Antibody Fv variants against UPF0102 protein BR63_06075

The target was BR63_06075, a UPF0102 protein from Bacillota. The site comprised a helix near its N-terminus and the strands and loops near its C-terminus. All structures and binding effects here were computed, and none was measured.

Target sequence: MDRKRMGQVAEEAAVHYLKHQGYQILERNYRSPLGEIDIIAEDRNTLVFIEVRSRQGTRFGLPQETVNWAKQQKVKRIATHYLKTKNAWKKACRFDVVGILFNEEGEVKSLELIRDAF

Starting antibody: VH: EVQLVQSGAEVKKPGASVKVSCKASGYTFTDHRMHWVRQAPGQGLEWIGGINLKRGRTKYRQKFQGRVTMTADTSTSTVYMELSSLRSEDTAVYYCARDKPESAPYYLGRALDVWGQGTLVTVSS VL: DVQVTQSPSSLSASVGDRVTITCRSSQSTGKIIRFVFISWYLHKPGKAPQLLIYEDTNRASGVPDRFSGSGSGTDFTLTISSLQPEDFATYYCMQSWDGSLTFGQGTKVEIK

Backbone model:
Amino acid sequence: MDRKRMGQVAEEAAVHYLKHQGYQILERNYRSPLGEIDIIAEDRNTLVFIEVRSRQGTRFGLPQETVNWAKQQKVKRIATHYLKTKNAWKKACRFDVVGILFNEEGEVKSLELIRDAF
Amino acid sequence: EVQLVQSGAEVKKPGASVKVSCKASGYTFTDHRMHWVRQAPGQGLEWIGGINLKRGRTKYRQKFQGRVTMTADTSTSTVYMELSSLRSEDTAVYYCARDKPESAPYYLGRALDVWGQGTLVTVSS
Amino acid sequence: DVQVTQSPSSLSASVGDRVTITCRSSQSTGKIIRFVFISWYLHKPGKAPQLLIYEDTNRASGVPDRFSGSGSGTDFTLTISSLQPEDFATYYCMQSWDGSLTFGQGTKVEIK
């Protein structure tokens, strides 16, 4: 499975599972001058900024481990921009990661949500 | 009309092998995976393994690895399950069951939507 | 691997009762939640199992609306809102992981 298709399948899977967990999806592929956030959602009263990471194969580290410190800071800056734009400074906010592993046949092998990942 | 029709009941001695057939009709045979599930007396449903008919690949529950072989004949739309080195605890009703389409999103899990009628295999000395 | 636990293992009920069966998927501890999808099956002696619910909540074709599925986190529920005489059976949940399928141990629903 090519990387673009894998990313599309991973985002669709993440959205589906987040809804199952009671998240309300607010934005997908939120774009700003500072970059993009994959998913912005609400979990009860908490605003959640969500990165979706995927890998194929089982011999590497978990997909969520690819959200390094630099990426984390970038997502935090984009989230700050979102909060300003929506005048949402008083909402509690959180950063979650959805990690998805695909097997050699392109099937989802595992899908894991890491709440409050950074 | 989608149907899975299995071969008839079998009586075997310990140590023998059994080969159960499952003939599919009413759909494009290779568009769905096929699974085998058994139920021993007084027990629940137990997955044995499955076959990806488009790619010809099999996956078996580890408990059966080395004793089970699943094959298919696309010209007759028939899947076979062979279980060797039979023991009395292999006495069960064996079902074939069709999975959702290969085109369906895999992240939605699997569902066995059409089942064969079952084949009783009795292993007794 | 992923474990699937059903509760209760059996129950007795009368026609018209509301029946609830739960299915729990195993997961890592801490802040990691592993997601799975559950399907539900009805099985009567001498008959093939029948798919009732797929993808946690969707009724299969021809399944009466008294059957409903729900899920939250790792816990999933099959509800029969008003039990009918034909509903006395054994019920199984099932999930898939890495191409392998796992059934719960089953819940036998018996007439009281």
């Amino acid at each position: 499975m090519d990387r673009k298709r894998m990313g599309q399948v991973a985002e669709e899977a993440a959205v589906h599972y987040l809804k199952h967990q009671g998240y309300q999806i607010l934005e997908r592929n939120y774009r700003s001058p500072l970059g993009e956030i994959d998913i912005i959602a609400e979990d009860r009263n908490t605003l959640v900024f969500i990165e979706v990471r995927s890998r194929q194969g089982t011999r590497f580290g978990l997909p969520q481990e690819t959200v390094n410190w630099a990426k984390q800071q970038k997502v935090k800056r984009i989230a700050t921009h979102y909060l300003k734009t929506k005048n949402a400074w008083k909402k509690a906010c959180r950063f979650d990661v959805v990690g998805i592993l695909f097997n050699e046949e392109g099937e989802v092998k595992s899908l894991e949500l890491i709440r409050d990942a950074f | 009309e989608v149907q899975l029709v299995q071969s008839g009941a079998e009586v075997k001695k310990p140590g023998a092998s059994v080969k159960v057939s499952c003939k599919a009709s009413g759909y494009t045979f290779t568009d769905h995976r096929m699974h085998w599930v058994r139920q021993a007396p007084g027990q629940g449903l137990e997955w044995i393994g499955g076959i990806n008919l488009k790619r010809g690949r099999t996956k078996y529950r580890q408990k059966f690895q080395g004793r089970v072989t699943m094959t298919a004949d696309t010209s007759t739309s028939t899947v076979y399950m062979e279980l060797s080195s039979l023991r009395s605890e292999d006495t069960a009703v064996y079902y074939c069951a069709r999975d959702k389409p290969e085109s369906a999103p895999y992240y939605l899990g699997r569902a066995l939507d059409v089942w064969g009628q079952g084949t009783l295999v009795t292993v007794s000395s | 691997d992923v474990q699937v636990t059903q509760s209760p293992s059996s129950l007795s009920a009368s026609v018209g009762d509301r029946v609830t069966i739960t299915c729990r998927s195993s997961q890592s501890t801490g802040k990691i939640i592993r997601f799975v999808f559950i399907s539900w099956y009805l099985h009567k002696p001498g008959k093939a199992p029948q798919l009732l619910i797929y993808e946690d909540t969707n009724r299969a074709s021809g399944v009466p609306d008294r059957f409903s599925g729900s899920g939250s986190g790792t816990d999933f529920t099959l509800t029969i809102s008003s039990l009918q005489p034909e509903d006395f059976a054994t019920y199984y949940c099932m999930q898939s992981w890495d191409g392998s399928l796992t059934f719960g141990q089953g819940t036998k629903v018996e007439i009281k």

Numbering is sequential along each chain and follows no antibody scheme. Each variant was made from the template, the best design up to that point, and compared with it.

The first variant changed light-chain glutamate 55 to threonine and aspartate 56 to histidine. Glu55 had grazed target His20, while Asp56 had rested against it and formed a hydrogen bond. The predicted effect on binding was unfavorable. The complex could not be modelled reliably, and losing the acidic pair beside His20 was only a possible cause.

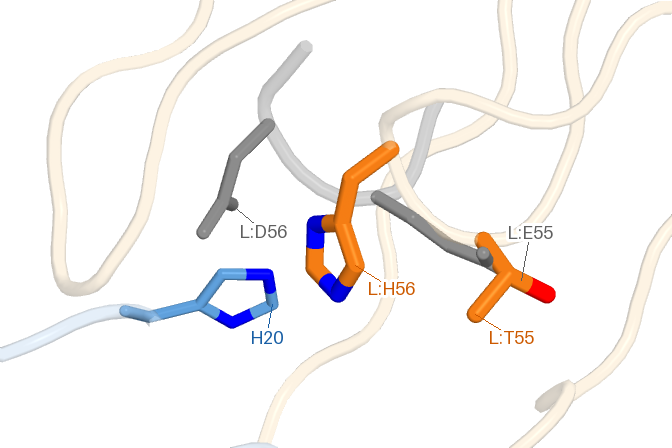
Light-chain glutamate 55 to threonine and aspartate 56 to histidine near target His20, with old side chains gray, new ones orange and target residues blue. These views use one predicted model apiece and draw its polar contacts as dashes; the discussion ignores those that don't recur across predictions.

Light-chain phenylalanine 35 to glutamate replaced a residue that had nestled among target Tyr17, Gln21, Leu111 and Leu113 and paired its backbone with Leu111. Predicted binding deteriorated, and no dependable pose emerged. A carboxylate probably suited this largely nonpolar patch poorly.

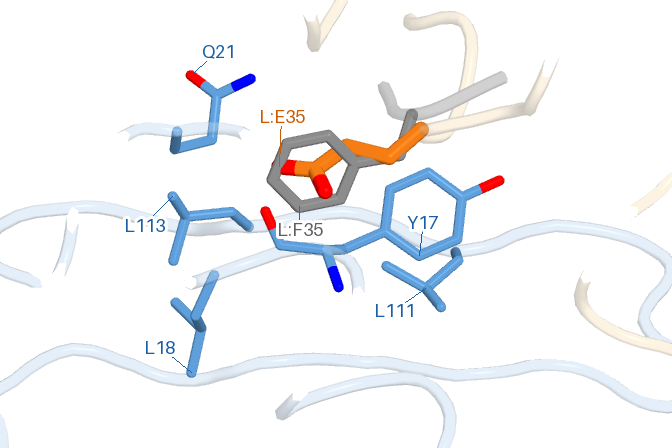
Light-chain phenylalanine 35 to glutamate, laid onto the template pose, with target Tyr17, Gln21, Leu111 and Leu113.

The next variant combined heavy-chain arginine 33 to tyrosine, glutamate 102 to proline and tyrosine 107 to leucine with light-chain arginine 34 to lysine. Arg33 had formed salt bridges with target Glu105 and Glu107, and Arg34 with target Glu112. Tyr107 had brushed target His16 and Tyr17, while Glu102 had no lasting contact. Interaction was predicted to be strongly favored, and this became the template.

Heavy-chain Leu107 settled against target His16, Tyr33 made only light contacts, and Pro102 had no steady partner. Light-chain Lys34 still touched target Glu112, without the salt bridge. Elsewhere, heavy-chain Asn52 and Arg57 gained bonds to target Glu105 and Glu104, respectively, while some contacts with target His20 and Asp116 disappeared. Leucine's closer fit may have helped, but no change was isolated.

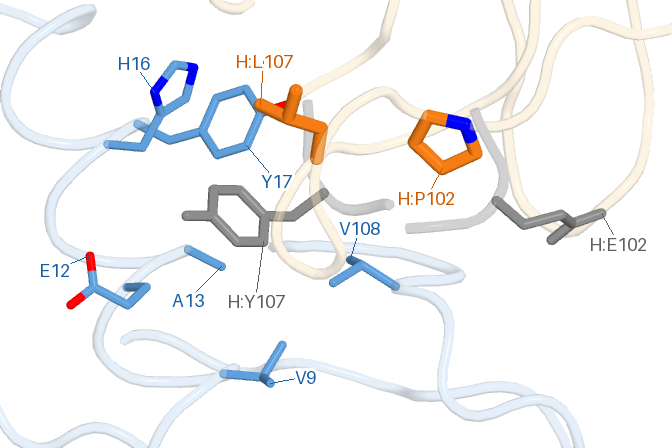
Heavy-chain tyrosine 107 to leucine and glutamate 102 to proline, with target Glu12, Ala13, His16 and Tyr17.

Heavy-chain leucine 108 to aspartate came with light-chain aspartate 98 to lysine. Leu108 had lain against target Tyr17, Val108 and Ser110, and Asp98 had held target Lys109 through a salt bridge and a backbone hydrogen bond. The computed verdict was much weaker binding, with no reliable pose. Either burying an acid or placing two lysines together could have been responsible.

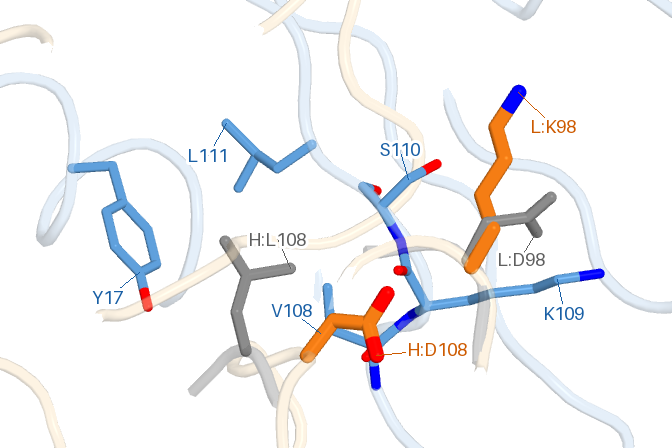
Heavy-chain leucine 108 to aspartate and light-chain aspartate 98 to lysine, laid onto the template pose, with target Tyr17, Val108, Lys109 and Ser110.

Heavy-chain leucine 107 to lysine altered a side chain resting on target His16. It left predicted binding about the same, and the template was kept. Lys107 only skimmed target His16, Tyr17 and Val108. New contacts from light-chain Lys31 to target Asp116 and light-chain Ile33 to target Gln21 may have offset the looser packing.

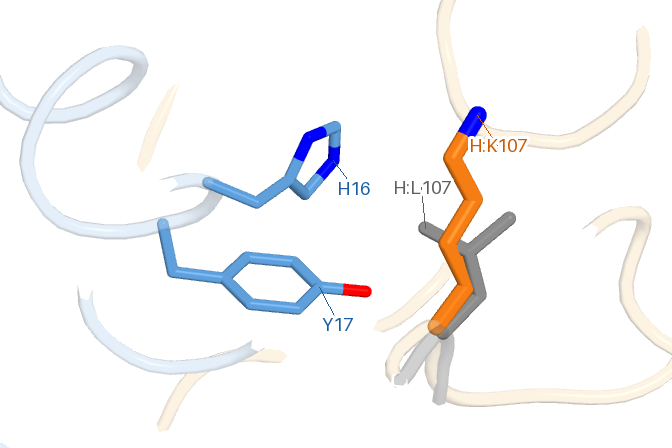
Heavy-chain leucine 107 to lysine, with target His16 and Tyr17.

Heavy-chain tyrosine 106 to isoleucine replaced a ring lying across target Glu12, Ala13 and His16. The predicted effect was strongly unfavorable, and the antibody could not be placed with confidence. A shorter, branched side chain probably could not cover the helix as the ring had.

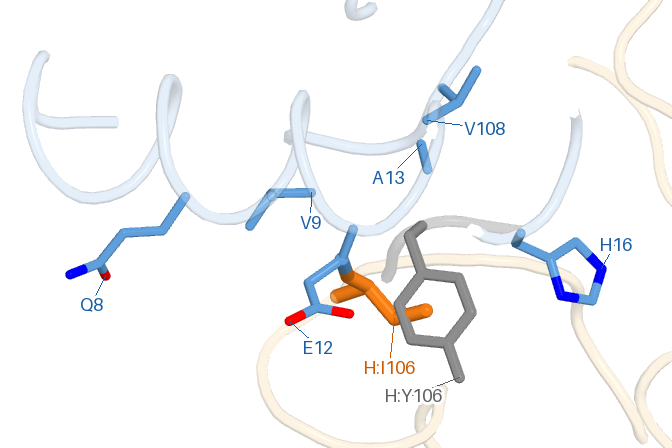
Heavy-chain tyrosine 106 to isoleucine, with target Val9, Glu12, Ala13 and His16.

Another variant changed heavy-chain serine 103 to alanine and leucine 107 to tyrosine. Ser103 had no regular partner, and Leu107 had leaned on target His16. Modelled binding deteriorated sharply. Ala103 also lacked a partner, and Tyr107 merely grazed target His16 and Tyr17. Heavy-chain Pro105 gained contacts with target Glu107 and Val108, but bonds to target Glu104 and Glu105 were lost. Since flexible lysine had been tolerated at position 107, the rigid ring may have fitted poorly, although the alanine could also have contributed.

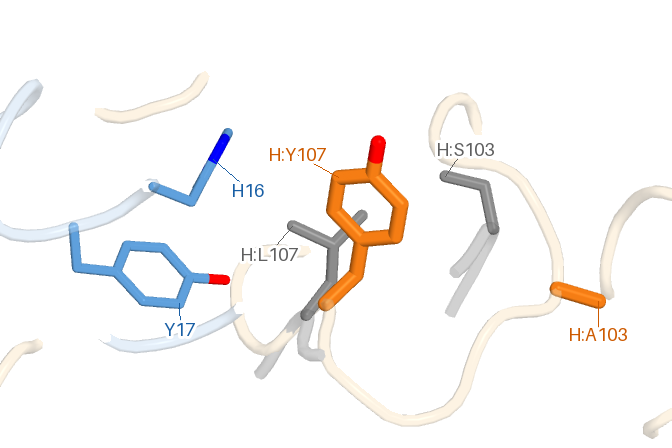
Heavy-chain serine 103 to alanine and leucine 107 to tyrosine, with target His16 and Tyr17.

Heavy-chain arginine 57 to tyrosine and leucine 108 to glutamate were combined with light-chain lysine 31 to aspartate and phenylalanine 35 to serine. Arg57 had formed a salt bridge with target Glu104, Lys31 had bonded to the backbone of target Arg115, and Leu108 and Phe35 had both met target Tyr17. Interaction was predicted to be strongly disfavored. No trustworthy pose resulted, and the loss of two hydrophobic side chains was one plausible cause among several.

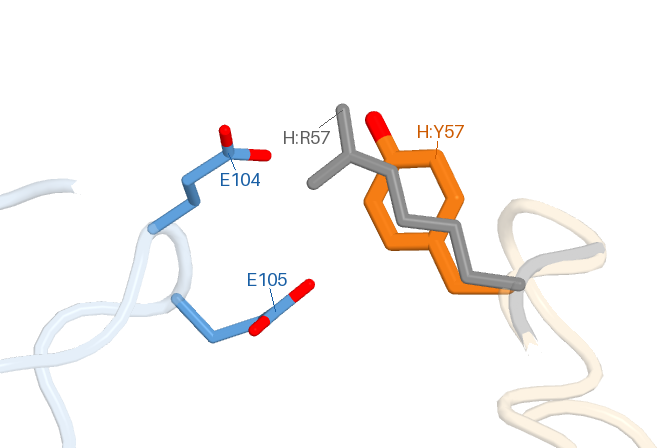
Heavy-chain arginine 57 to tyrosine, laid onto the template pose, with target Glu104 and Glu105.

Heavy-chain asparagine 52 to threonine replaced a hydrogen-bond partner of target Glu105. The computed verdict was improved binding, and the variant became the template. Thr52 scarcely reached Glu105, but light-chain Lys31 bonded to the backbone of target Asp116, and light-chain Ile33 met target Gln21. The same two gains had accompanied heavy-chain Lys107 without benefit, so the contacts did not fully explain the result.

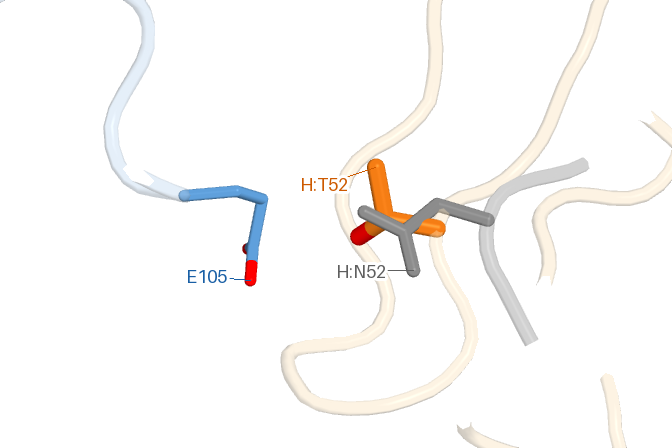
Heavy-chain asparagine 52 to threonine, with target Glu105.

Light-chain lysine 34 to arginine and phenylalanine 37 to threonine changed residues that had rested on target Glu112 and Tyr17, respectively. Together they strengthened predicted binding, and both were carried forward. Arg34 added a salt bridge to Glu112, while Thr37 hardly reached Tyr17. Arginine's broad charged group pairs well with a carboxylate and may have explained the gain, though neither change was tested alone.

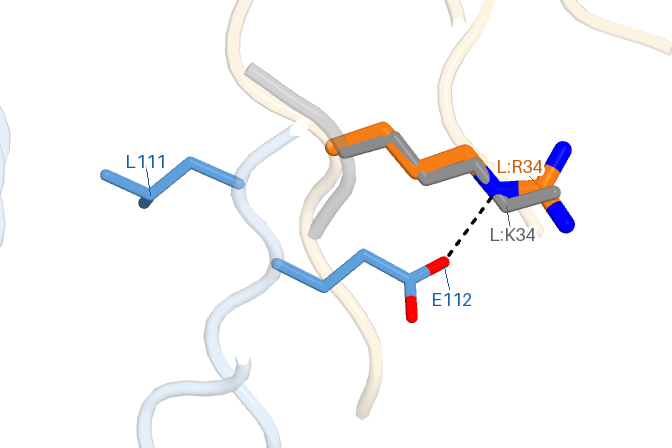
Light-chain lysine 34 to arginine, with target Leu111 and Glu112.

Light-chain lysine 31 to tryptophan came with light-chain phenylalanine 35 to tryptophan. Lys31 had bonded to the backbone of target Arg115 and Asp116, and Phe35 had occupied the patch around target Tyr17. The expected effect on binding was strongly unfavorable. Trp31 lost both bonds, and Trp35 kept contact with target Tyr17 and Leu111 but lost Gln21 and Leu113. Either large ring may have been a poor fit.

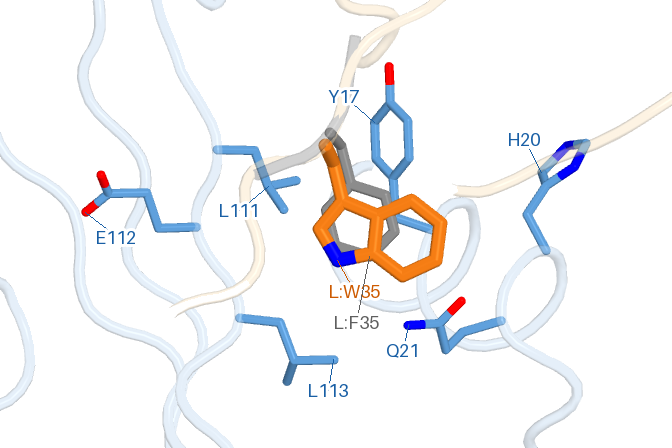
Light-chain phenylalanine 35 to tryptophan, with target Tyr17, Gln21, Leu111 and Leu113.

Light-chain lysine 31 to asparagine changed that partner of target Arg115 and Asp116 on its own. Predicted binding fell far below the template's. The pose shifted, with Asn31 bonding to target Tyr17 and Leu111, and heavy-chain Tyr33 losing its hold on target Asn103, Glu105 and Glu107. Lysine had probably helped keep the light-chain loop aligned with the target strand.

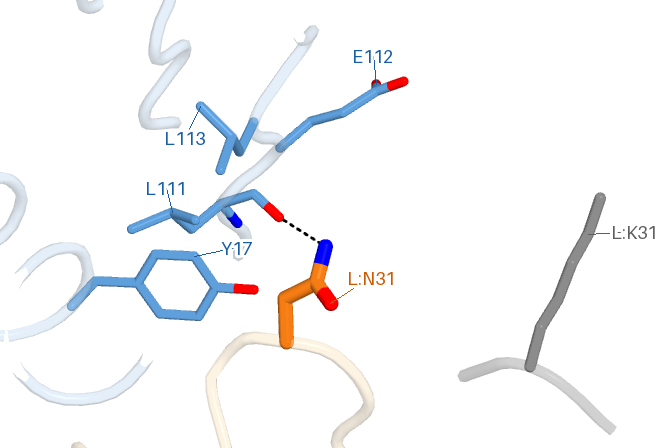
Light-chain lysine 31 to asparagine, with the template laid onto the new pose beside target Tyr17 and Leu111.

Heavy-chain tyrosine 106 to valine was paired with light-chain lysine 31 to phenylalanine. Tyr106 had covered target Glu12, Ala13 and His16, and Lys31 had held target Arg115 and Asp116. Interaction was computed to be heavily disfavored, and the pose was uncertain. Both changes may have hurt, given the earlier single replacements at these positions.

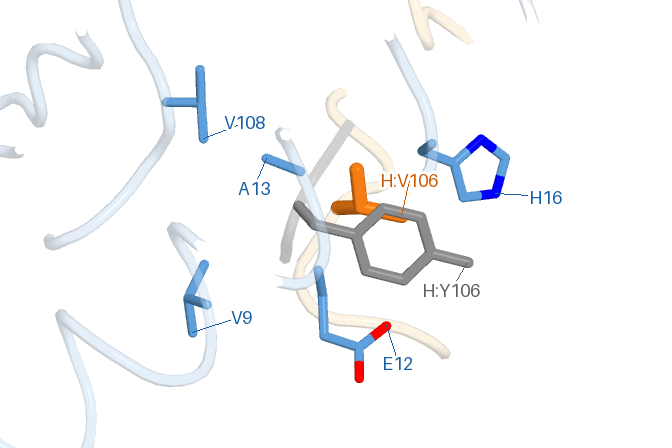
Heavy-chain tyrosine 106 to valine, with target Val9, Glu12, Ala13 and His16.

Heavy-chain arginine 57 to histidine, leucine 108 to tryptophan and arginine 110 to histidine accompanied light-chain glycine 99 to glutamine. The arginines had formed salt bridges with target Glu104 and Glu107, Leu108 had touched target Tyr17, Val108 and Ser110, and Gly99 had brushed target Lys109. The predicted verdict was weaker binding. His57 bonded to target Glu105, Trp108 reached target Lys109 and Leu111, and Gln99 met target Asn103 and Lys109, while His110 had no lasting contact. These gains apparently did not repay the lost salt bridges and position 108's lost backbone bond to target Tyr17.

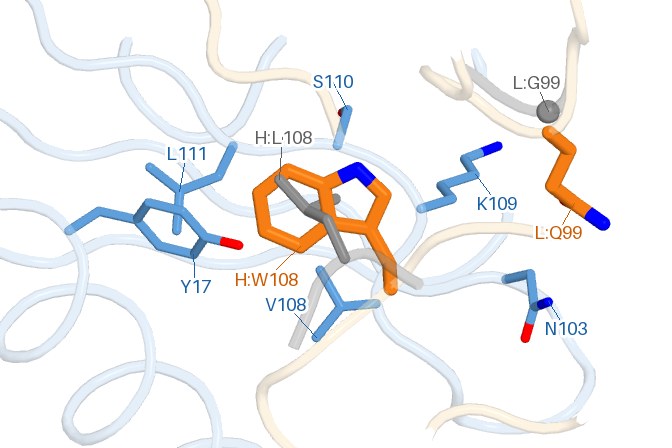
Heavy-chain leucine 108 to tryptophan and light-chain glycine 99 to glutamine, with target Tyr17, Asn103, Val108, Lys109 and Leu111.

The best design overall differed from the start by heavy-chain Tyr33, Thr52, Pro102 and Leu107 and light-chain Thr37, with light-chain position 34 back at arginine. Its interface was modelled confidently, and its predicted binding was far better than the start's.

Final antibody: VH: EVQLVQSGAEVKKPGASVKVSCKASGYTFTDHYMHWVRQAPGQGLEWIGGITLKRGRTKYRQKFQGRVTMTADTSTSTVYMELSSLRSEDTAVYYCARDKPPSAPYLLGRALDVWGQGTLVTVSS VL: DVQVTQSPSSLSASVGDRVTITCRSSQSTGKIIRFVTISWYLHKPGKAPQLLIYEDTNRASGVPDRFSGSGSGTDFTLTISSLQPEDFATYYCMQSWDGSLTFGQGTKVEIK

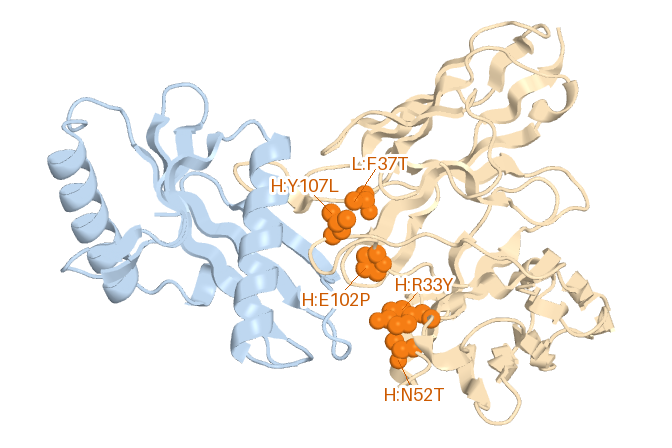
The final complex, with the target pale blue, the antibody pale orange and side chains that differ from the start as orange spheres.

The predictions favored hydrophobic cover over the target helix and neighboring strand, from heavy-chain Tyr106 and Leu108 and light-chain Phe35, with leucine or lysine at heavy-chain position 107. They also favored backbone pairing of light-chain Lys31, Ile33 and Phe35 with target Arg115, Leu113 and Leu111. Complementary charges surrounded this core: heavy-chain Arg55, Arg57 and Arg110 faced target Glu105, Glu104 and Glu107, while light-chain Arg34 and Asp98 faced target Glu112 and Lys109. The clearest changes to avoid were a branched aliphatic residue at heavy-chain 106, an acid at light-chain 35 and replacement of light-chain Lys31. On the weaker evidence of combined changes, the predictions also disfavored acids at heavy-chain 108, tyrosine at heavy-chain 107 and disruption of those charge pairs.